# Fitting a minibinder to the tryptophan of a TlpA reductase

A tryptophan sits on a loop just ahead of the Cys-Pro-Pro-Cys motif in our target, a TlpA family protein disulfide reductase from Chromatiaceae. Its broad indole ring is the landmark of the site, and the binder is a helical protein of 81 residues.

Target sequence: MAAESDALLTPLSDQPEAPDFELAGPDERIYRLADFTGQPLIVNFWATWCPPCRTEMPSMQRAWEQIEAEGIGMMAINVGEDAETVRAFLEQVPVSFPLPLDTDSKVTQRWPMRGLPTTFVVGPEGRLIYKATGEREWDDPALLEQVRALKTR

Starting binder: SKRLEEARKMYEELKELMKSDPEKFKELFNKFFEVVKKELGLDDENRYFYMFQLFIAFLQSVKEGGSFEELMKLFKEAISQ

Here is the predicted structure of the unmutated complex.
Amino acid sequence: MAAESDALLTPLSDQPEAPDFELAGPDERIYRLADFTGQPLIVNFWATWCPPCRTEMPSMQRAWEQIEAEGIGMMAINVGEDAETVRAFLEQVPVSFPLPLDTDSKVTQRWPMRGLPTTFVVGPEGRLIYKATGEREWDDPALLEQVRALKTR
Amino acid sequence: SKRLEEARKMYEELKELMKSDPEKFKELFNKFFEVVKKELGLDDENRYFYMFQLFIAFLQSVKEGGSFEELMKLFKEAISQ
């Protein structure tokens, strides 16, 4: 709790359009950015070899359990790994939000990040509103309030 | 150099592990990063940037014929930006 601040998510002043994607998850469902138009969307980028990525997953799940019914989306796009690898990870760290697979890392390379984990909050109109470099406690009320404030209603 | 030879050996092992044993891949990749970091004198403050770029370079090198030399070339280019 000592690292808590009023600006847990960093605003992106230029609010660029979120780069498009169409990615299969390990469950073979297809996830598209456009499927989330009209609501805020938390987009995390991660890999199984990334210790802080793993560390934040439980708090992401706790956040998801709160916000799923509120019309706020969440997903964690896996960087460069296959479905079998992600399924094995899920046996150790169960989460229920989508985990689309960016197996060739092409989506990852179009999003403005420098390392993992990096999380973006996409606004209801498809723009990158916030960025978080490094891990967070995603169920922190102050953090979730920043995301909830983006809801149009 | 001795560290480069060690890293090359790890690279070949990582290629085999990527599909056969993801848990061992993860462990070896972290060790591989530490060896490369020491060889190139990379600071720990930018650790996650370097690990990310190294992983991206790894994926691309495997697609381009799977050589350690190609990985190191791609990685060095990526971090010199």
């Amino acid at each position: 709790m000592a690292a808590e601040s009023d600006a847990l998510l960093t605003p992106l002043s230029d609010q660029p359009e979120a780069p498009d994607f169409e990615l299969a998850g390990p469950d073979e469902r297809i996830y598209r950015l456009a499927d989330f138009t009209g609501q805020p969307l938390i987009v995390n980028f991660w890999a199984t070899w990334c210790p802080p990525c793993r560390t934040e997953m439980p708090s992401m799940q706790r956040a998801w359990e709160q916000i799923e019914a509120e019309g706020i989306g969440m997903m964690a796009i896996n960087v460069g790994e296959d479905a079998e690898t992600v399924r094995a990870f899920l046996e150790q760290v169960p989460v229920s939000f989508p985990l689309p697979l960016d197996t060739d890392s092409k989506v990852t390379q179009r999003w403005p990040m420098r390392g993992l984990p990096t999380t973006f909050v996409v606004g209801p109109e498809g723009r990158l509103i916030y960025k978080a470099t490094g891990e967070r406690e995603w169920d922190d009320p102050a953090l979730l309030e920043q995301v909830r404030a983006l809801k149009t209603r | 150099s001795k560290r480069l030879e060690e890293a090359r050996k790890m690279y070949e092992e990582l290629k085999e592990l990527m599909k056969s044993d993801p848990e061992k891949f993860k462990e070896l990749f972290n060790k591989f990063f530490e060896v490369v970091k020491k060889e190139l004198g990379l600071d720990d403050e930018n650790r996650y940037f370097y690990m990310f770029q190294l992983f991206i370079a790894f994926l691309q090198s495997v697609k381009e014929g799977g050589s350690f030399e190609e990985l190191m070339k791609l990685f060095k280019e990526a971090i010199s930006q």

Structures and outcomes here are all computed, with each effect obtained by comparing the scores of predicted interfaces, and nothing is measured. Each candidate makes substitutions in the baseline, the best binder so far, and is judged against it.

## The two loops: target Trp49 and Met113 to Leu116

What does F52Y do? Prediction: binding is much weaker. Binder Phe52, on helix 3, lies against target Thr108 and the loop from Met113 to Leu116. With tyrosine, the model finds no reliable placement for the binder. The added hydroxyl may lack room or a polar partner.

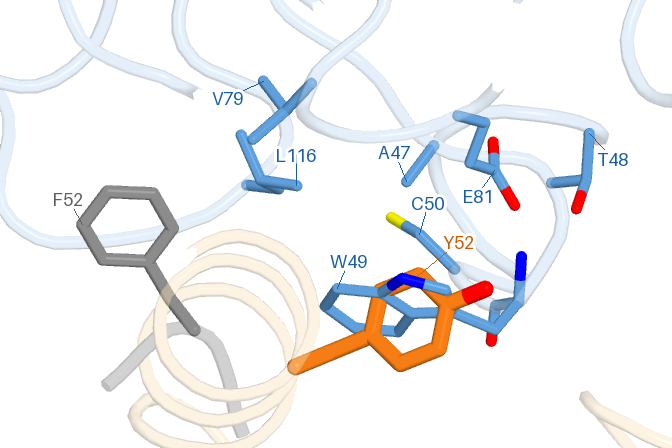
F52Y overlaid on the earlier pose near target Trp49, Val79 and Leu116, with the old side chain gray, the new one orange and the target blue. The close-ups each come from a single predicted structure, whose polar contacts are dashed; a bond that most other predictions lack is treated as absent in the text.

How does N30I + M51L fare? Prediction: it is far inferior by the score. Binder Asn30, on helix 2, grazes target Trp49, while binder Met51 rests on it from helix 3. The candidate has no dependable pose, and either branched replacement could be responsible.

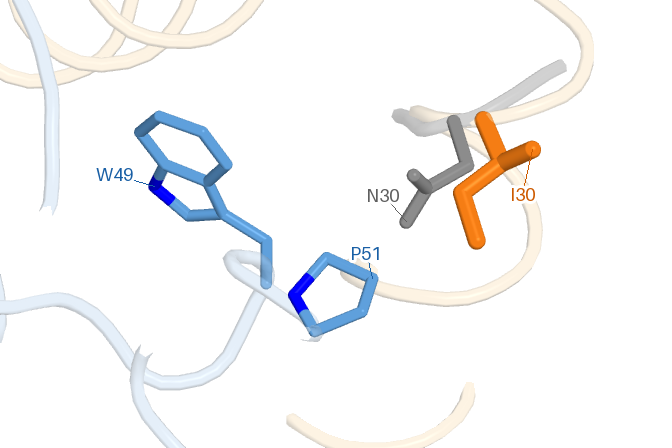
N30I overlaid on the earlier pose, with target Trp49 and Pro51.

What about E34D + I56L? Prediction: binding is much stronger, and this becomes the baseline. Binder position 34 makes no steady target contact with either side chain. Binder Ile56 brushes target Val79, Ser105 and Gln109, and leucine brushes Val79 and Ser105. These contacts don't explain the gain, and neither substitution can claim it alone.

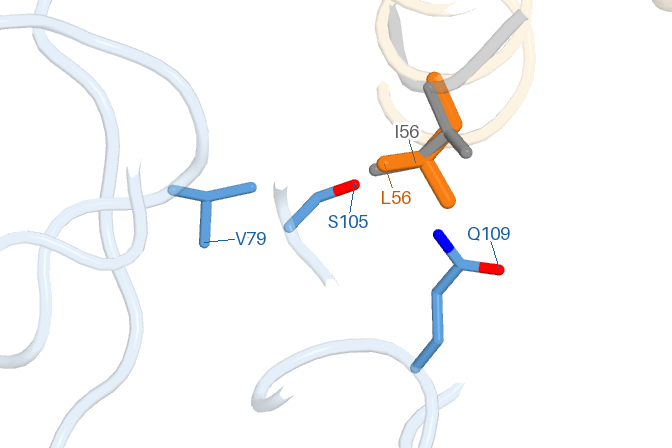
I56L with target Val79, Ser105 and Gln109.

What happens with K26A? Prediction: the candidate is superior by the score and is carried forward. Binder Lys26, on helix 2, leans on target Thr48 and Trp49 but brings its positive charge close to target Arg54. Alanine keeps the tryptophan contact and plausibly relieves that repulsion.

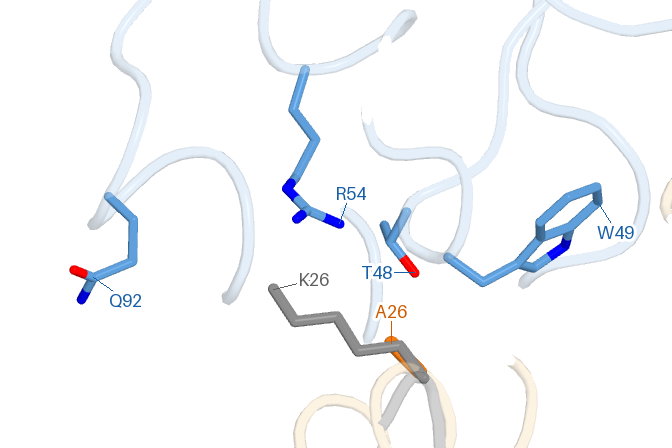
K26A with target Thr48, Trp49, Arg54 and Gln92.

And F52L? Prediction: binding strengthens, so Leu52 joins the baseline. Leucine gives up the ring's contacts with target Thr108, Met113 and Arg114, keeping Gly115 and Leu116. A smaller hydrophobic group may let the helix settle more comfortably against this loop.

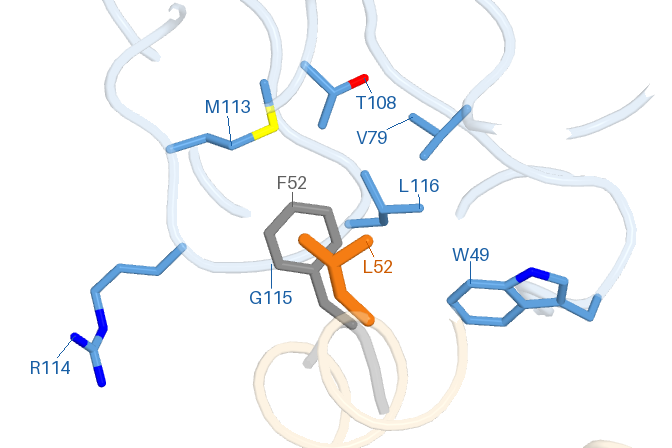
F52L with target Thr108 and the Met113 to Leu116 loop.

## Helix 2 and its neighbours across the site

How does N30Q compare? Prediction: it is inferior by the score. In the current baseline, binder Asn30 hydrogen-bonds to the backbone of target Trp49 and touches target Pro51. Glutamine keeps only the proline contact, and a bond from binder Glu23 to target Gln92 also disappears. One extra methylene seems to put the amide out of register.

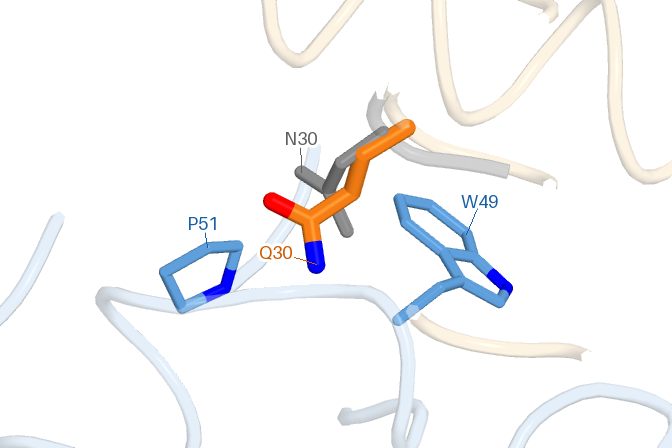
N30Q with target Trp49 and Pro51.

What does P22G change? Prediction: the score is about level, and the baseline stays. Binder Pro22, on helix 2, sits against target Thr85, whereas glycine only skims Thr48 and Thr85. The proline's contact appears to contribute little.

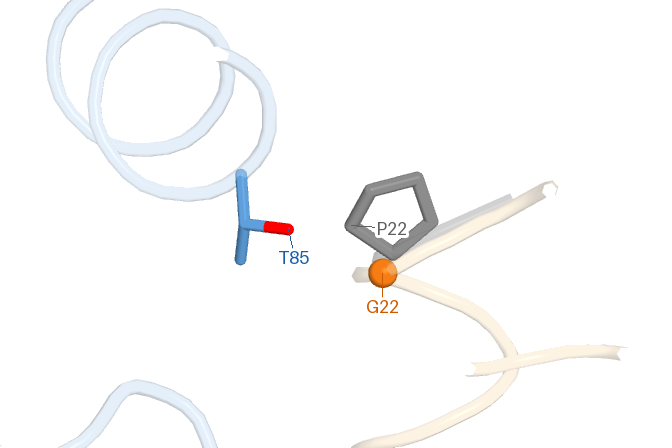
P22G with target Thr85.

What comes of Y48F + L52F + L59K? Prediction: binding is far weaker. On helix 3, binder Phe48 covers target Pro51 and Pro52 as tyrosine did, and Phe52 regains its wider footprint. Binder Lys59 keeps leucine's contact with target Gly80 and adds hydrogen bonds to the backbone of Gly80 and Thr103. The return to Phe52 probably costs something, but the three effects can't be separated.

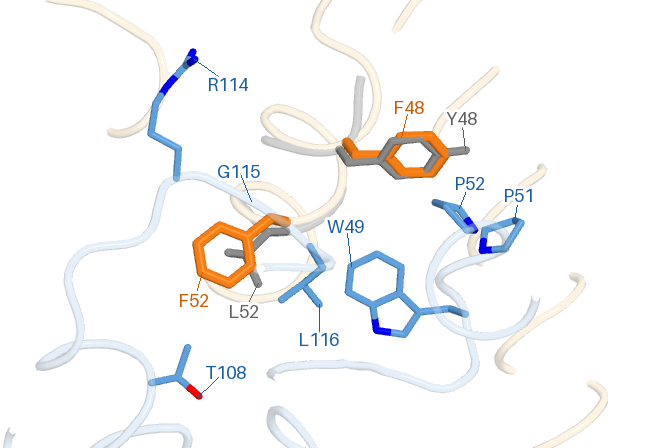
L52F and Y48F with target Trp49, Pro51, Pro52 and Arg114 to Leu116.

How does N30W do? Prediction: by the score, it is greatly inferior. The binder's new tryptophan finds no steady target contact, giving up the bond to target Trp49 and the contact with Pro51. The bond from binder Glu23 to target Gln92 goes too. An indole is probably too bulky to stand in for a short amide here.

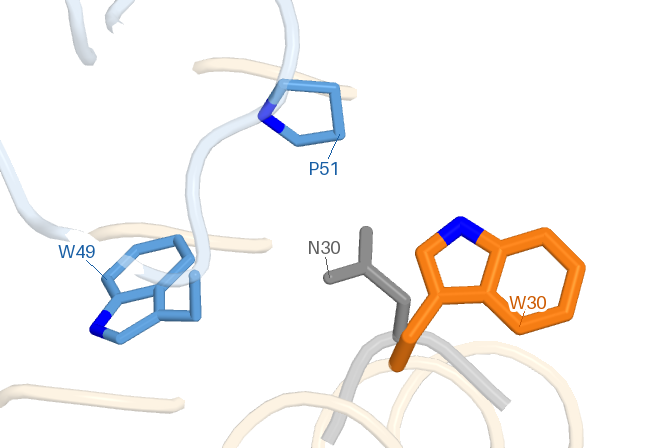
N30W with target Trp49 and Pro51.

What about K19R? Prediction: binding is essentially unchanged, so lysine stays. Binder Lys19, on helix 1, forms a salt bridge with target Asp82, which arginine scarcely reaches. This peripheral ion pair seems dispensable.

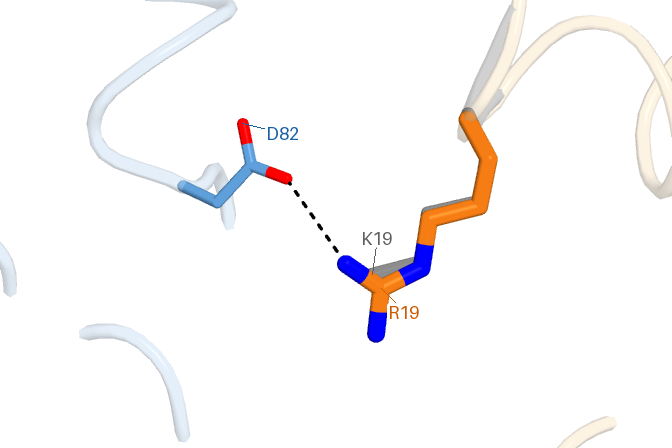
K19R with target Asp82.

Where does L52W land? Prediction: binding weakens sharply. Binder Trp52 spreads across target Thr108, Met113, Arg114 and Gly115 but loses Leu116. As with the other aromatic rings at this position, the likely problem is too much bulk.

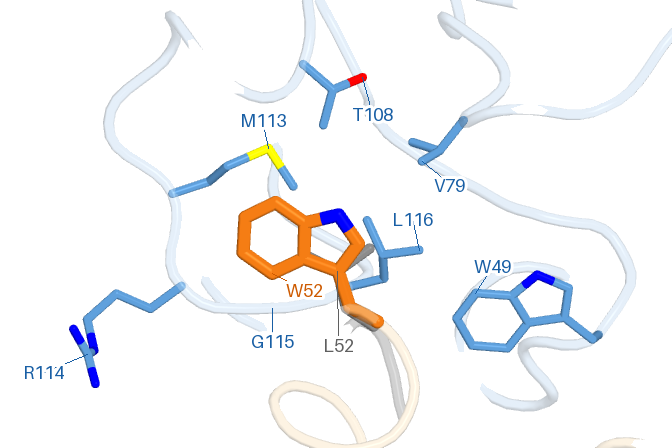
L52W with target Thr108 and the Met113 to Leu116 loop.

And P22L? Prediction: the candidate is far inferior by the score. Binder Leu22 touches target Thr85 just as proline does, so the contacts offer no explanation. Since glycine is tolerated, leucine's size is a better suspect than the loss of proline's rigidity.

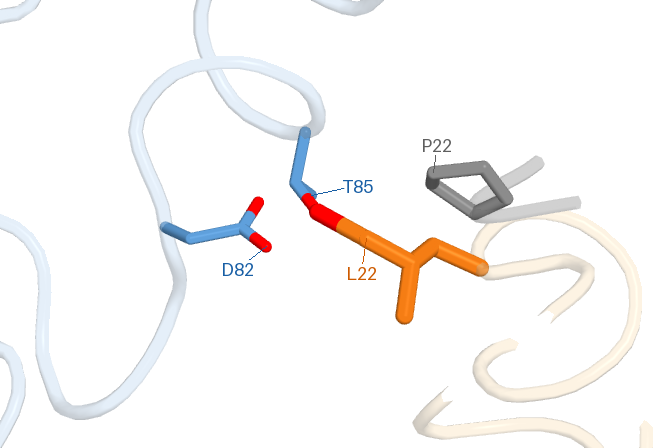
P22L with target Asp82 and Thr85.

## Helix 3 and the loop around target Arg114

What does E23A + F49T + L74K do? Prediction: binding is stronger, and all three enter the baseline. Binder Ala23 drops glutamate's bond to target Gln92, binder Thr49 rests on target Arg114 as phenylalanine did, and position 74, on helix 4, still has no steady target contact.

Two hydrogen bonds appear nearby: one joins the backbones of binder Tyr48 and target Leu116, and the other links binder Gln53 to the backbone of target Arg114. The smaller threonine may allow a closer approach, though no candidate tests it alone.

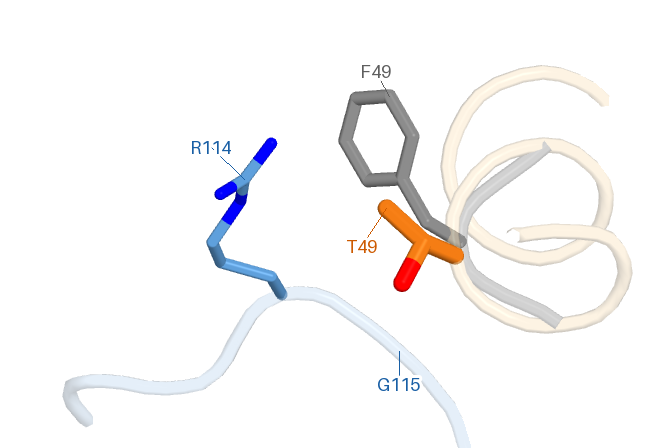
F49T with target Arg114 and Gly115.

How does A26V + L52Q fare? Prediction: it is far inferior by the score. In the baseline, binder Ala26 meets target Trp49, and binder Leu52 now touches target Met113, Gly115 and Leu116. The candidate cannot be placed with confidence. Valine could crowd the tryptophan, or glutamine could be too polar for the loop.

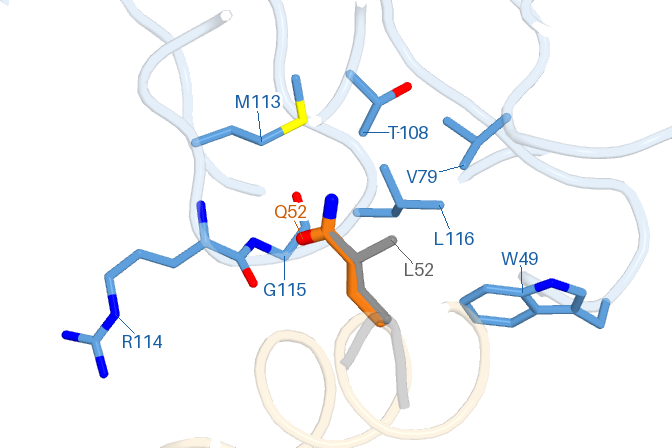
L52Q overlaid on the earlier pose, with target Trp49, Val79 and Met113 to Leu116.

What if the pair is A26L + L52V? Prediction: binding is much weaker. The same two contact points change, and no trustworthy pose emerges. Both side chains remain hydrophobic, which points to shape: binder Leu26 may be too large, Val52 too short, or both.

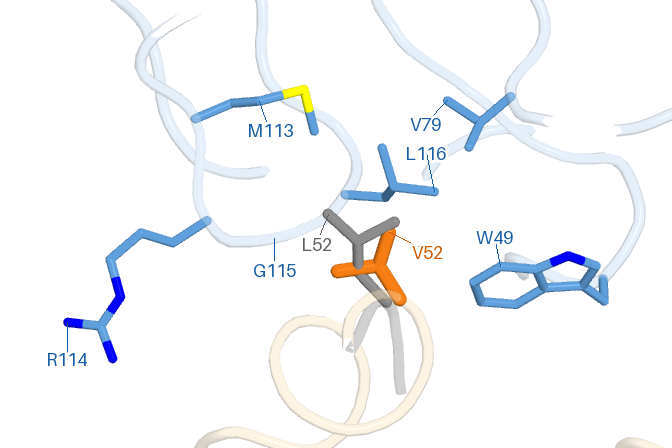
L52V with target Trp49, Val79 and Met113 to Leu116.

## The surface around target Trp49 and Gly80

What happens with P22S + A26V + L59H? Prediction: binding is weaker. Binder Ser22 adds a hydrogen bond to target Thr85, and binder Val26 reaches target Thr48 as well as Trp49. Binder His59 keeps target Gly80, touches Asp104, and bonds to Ser105 and the backbone of Thr103.

Elsewhere, binder Leu52 picks up target Trp49, and the backbone of binder Ala78 bonds to target Arg114. However, binder Asn30 loses its bond to the Trp49 backbone. That loss may outweigh the additions, but it can't be pinned on one substitution.

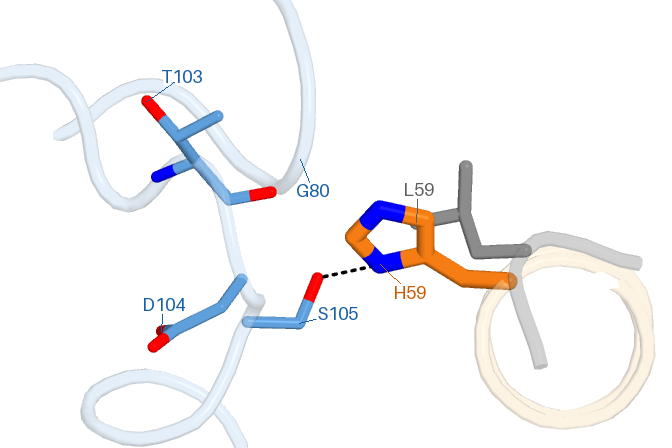
L59H with target Gly80, Thr103, Asp104 and Ser105.

How does N30F + Y48L + F55I compare? Prediction: the score marks it as far inferior. Binder Phe30 loses the bond to target Trp49. Binder Leu48 abandons target Pro51, Pro52 and the backbone bond to Leu116, merely grazing Arg114. Binder Ile55 keeps target Trp49 but leaves Val79 and Gly80.

The whole pose shifts, so that binder Pro22 and Phe25 meet the target tryptophan in place of Ala26 and Phe29. Altering three contact points together seems to unseat the binder.

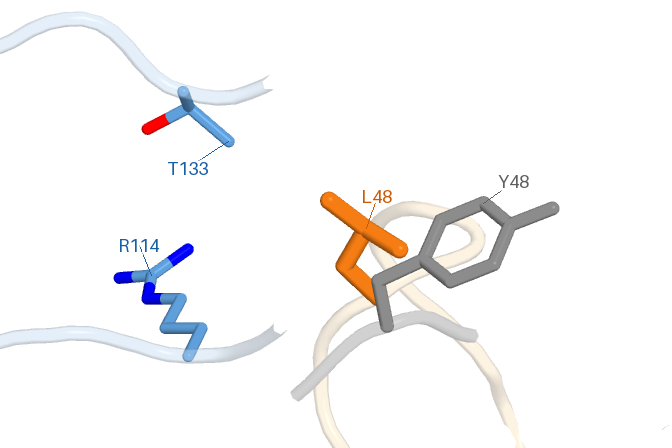
Y48L with target Arg114 and Thr133, the old binder overlaid on the new pose.

What does F25L change? Prediction: binding is comparable, and the baseline stands. Binder Phe25, on helix 2, only brushes target Trp49, and leucine has no steady contact. Binder Pro22 slips off target Thr85, while like charges approach: binder Asp21 with target Glu84, and binder Lys63 with target Lys106. These shifts appear to matter little overall.

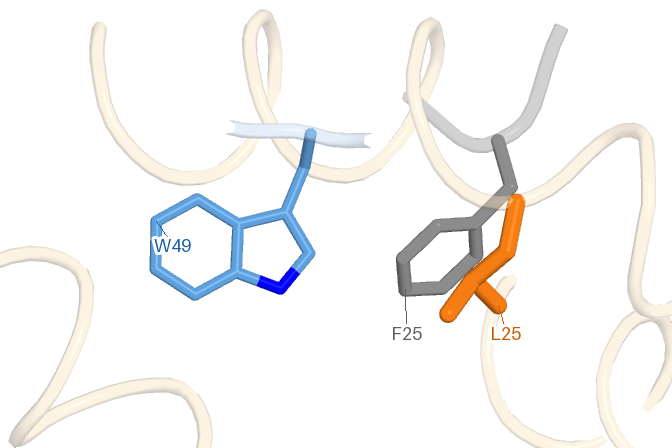
F25L with target Trp49.

And F55M? Prediction: binding is far weaker. Binder Phe55 spans target Trp49, Val79 and Gly80, while methionine holds only the tryptophan. Binder Leu59 also loses target Gly80. A flat, rigid ring seems to bridge these surfaces in a way that a flexible chain cannot.

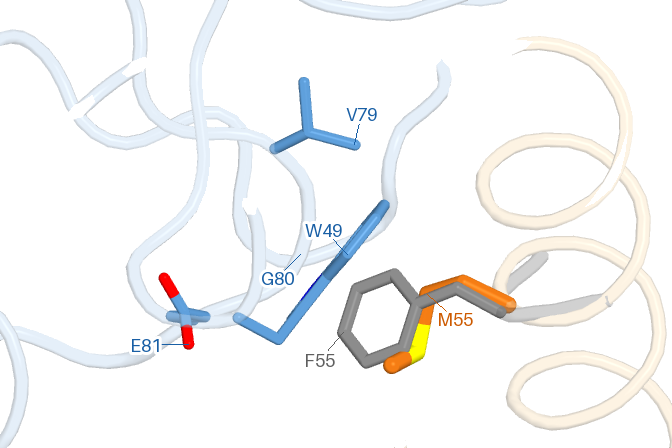
F55M with target Trp49, Val79, Gly80 and Glu81.

## What this target wants

The best design carries E23A + K26A + E34D + F49T + F52L + I56L + L74K. It is far superior to the start by the score, and its predicted interface is confident.

Final binder: SKRLEEARKMYEELKELMKSDPAKFAELFNKFFDVVKKELGLDDENRYTYMLQLFLAFLQSVKEGGSFEELMKKFKEAISQ

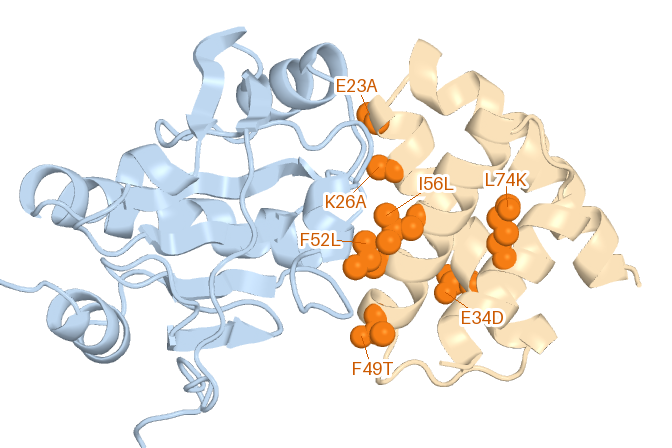
The final complex, with the target pale blue, the binder pale orange and side chains that differ from the start as orange spheres.

The predictions favor surrounding target Trp49 with hydrophobic side chains: binder Ala26, Phe29, Met51 and Phe55. Position 26 does well small and uncharged, and position 55 as an aromatic ring that also reaches target Val79 and Gly80, beside binder Leu59. At position 30, asparagine suits the hydrogen bond to the tryptophan's backbone.

Along the target's Met113 to Leu116 loop, they favor leucine at binder position 52, with backbone-directed hydrogen bonds from binder Tyr48 and Gln53. Tyr48 also covers target Pro51 and Pro52. Binder Thr49, Asp34 and Leu56 are worth keeping, although each arrived with other substitutions.

The predictions disfavor aromatic bulk at binder position 52, longer side chains at 30, leucine at 22, methionine at 55 and positive charge near target Arg54. Extra hydrogen bonds around target Gly80 and Thr103 do not rescue the candidates that make them, so a close fit against the two loops looks like the better priority.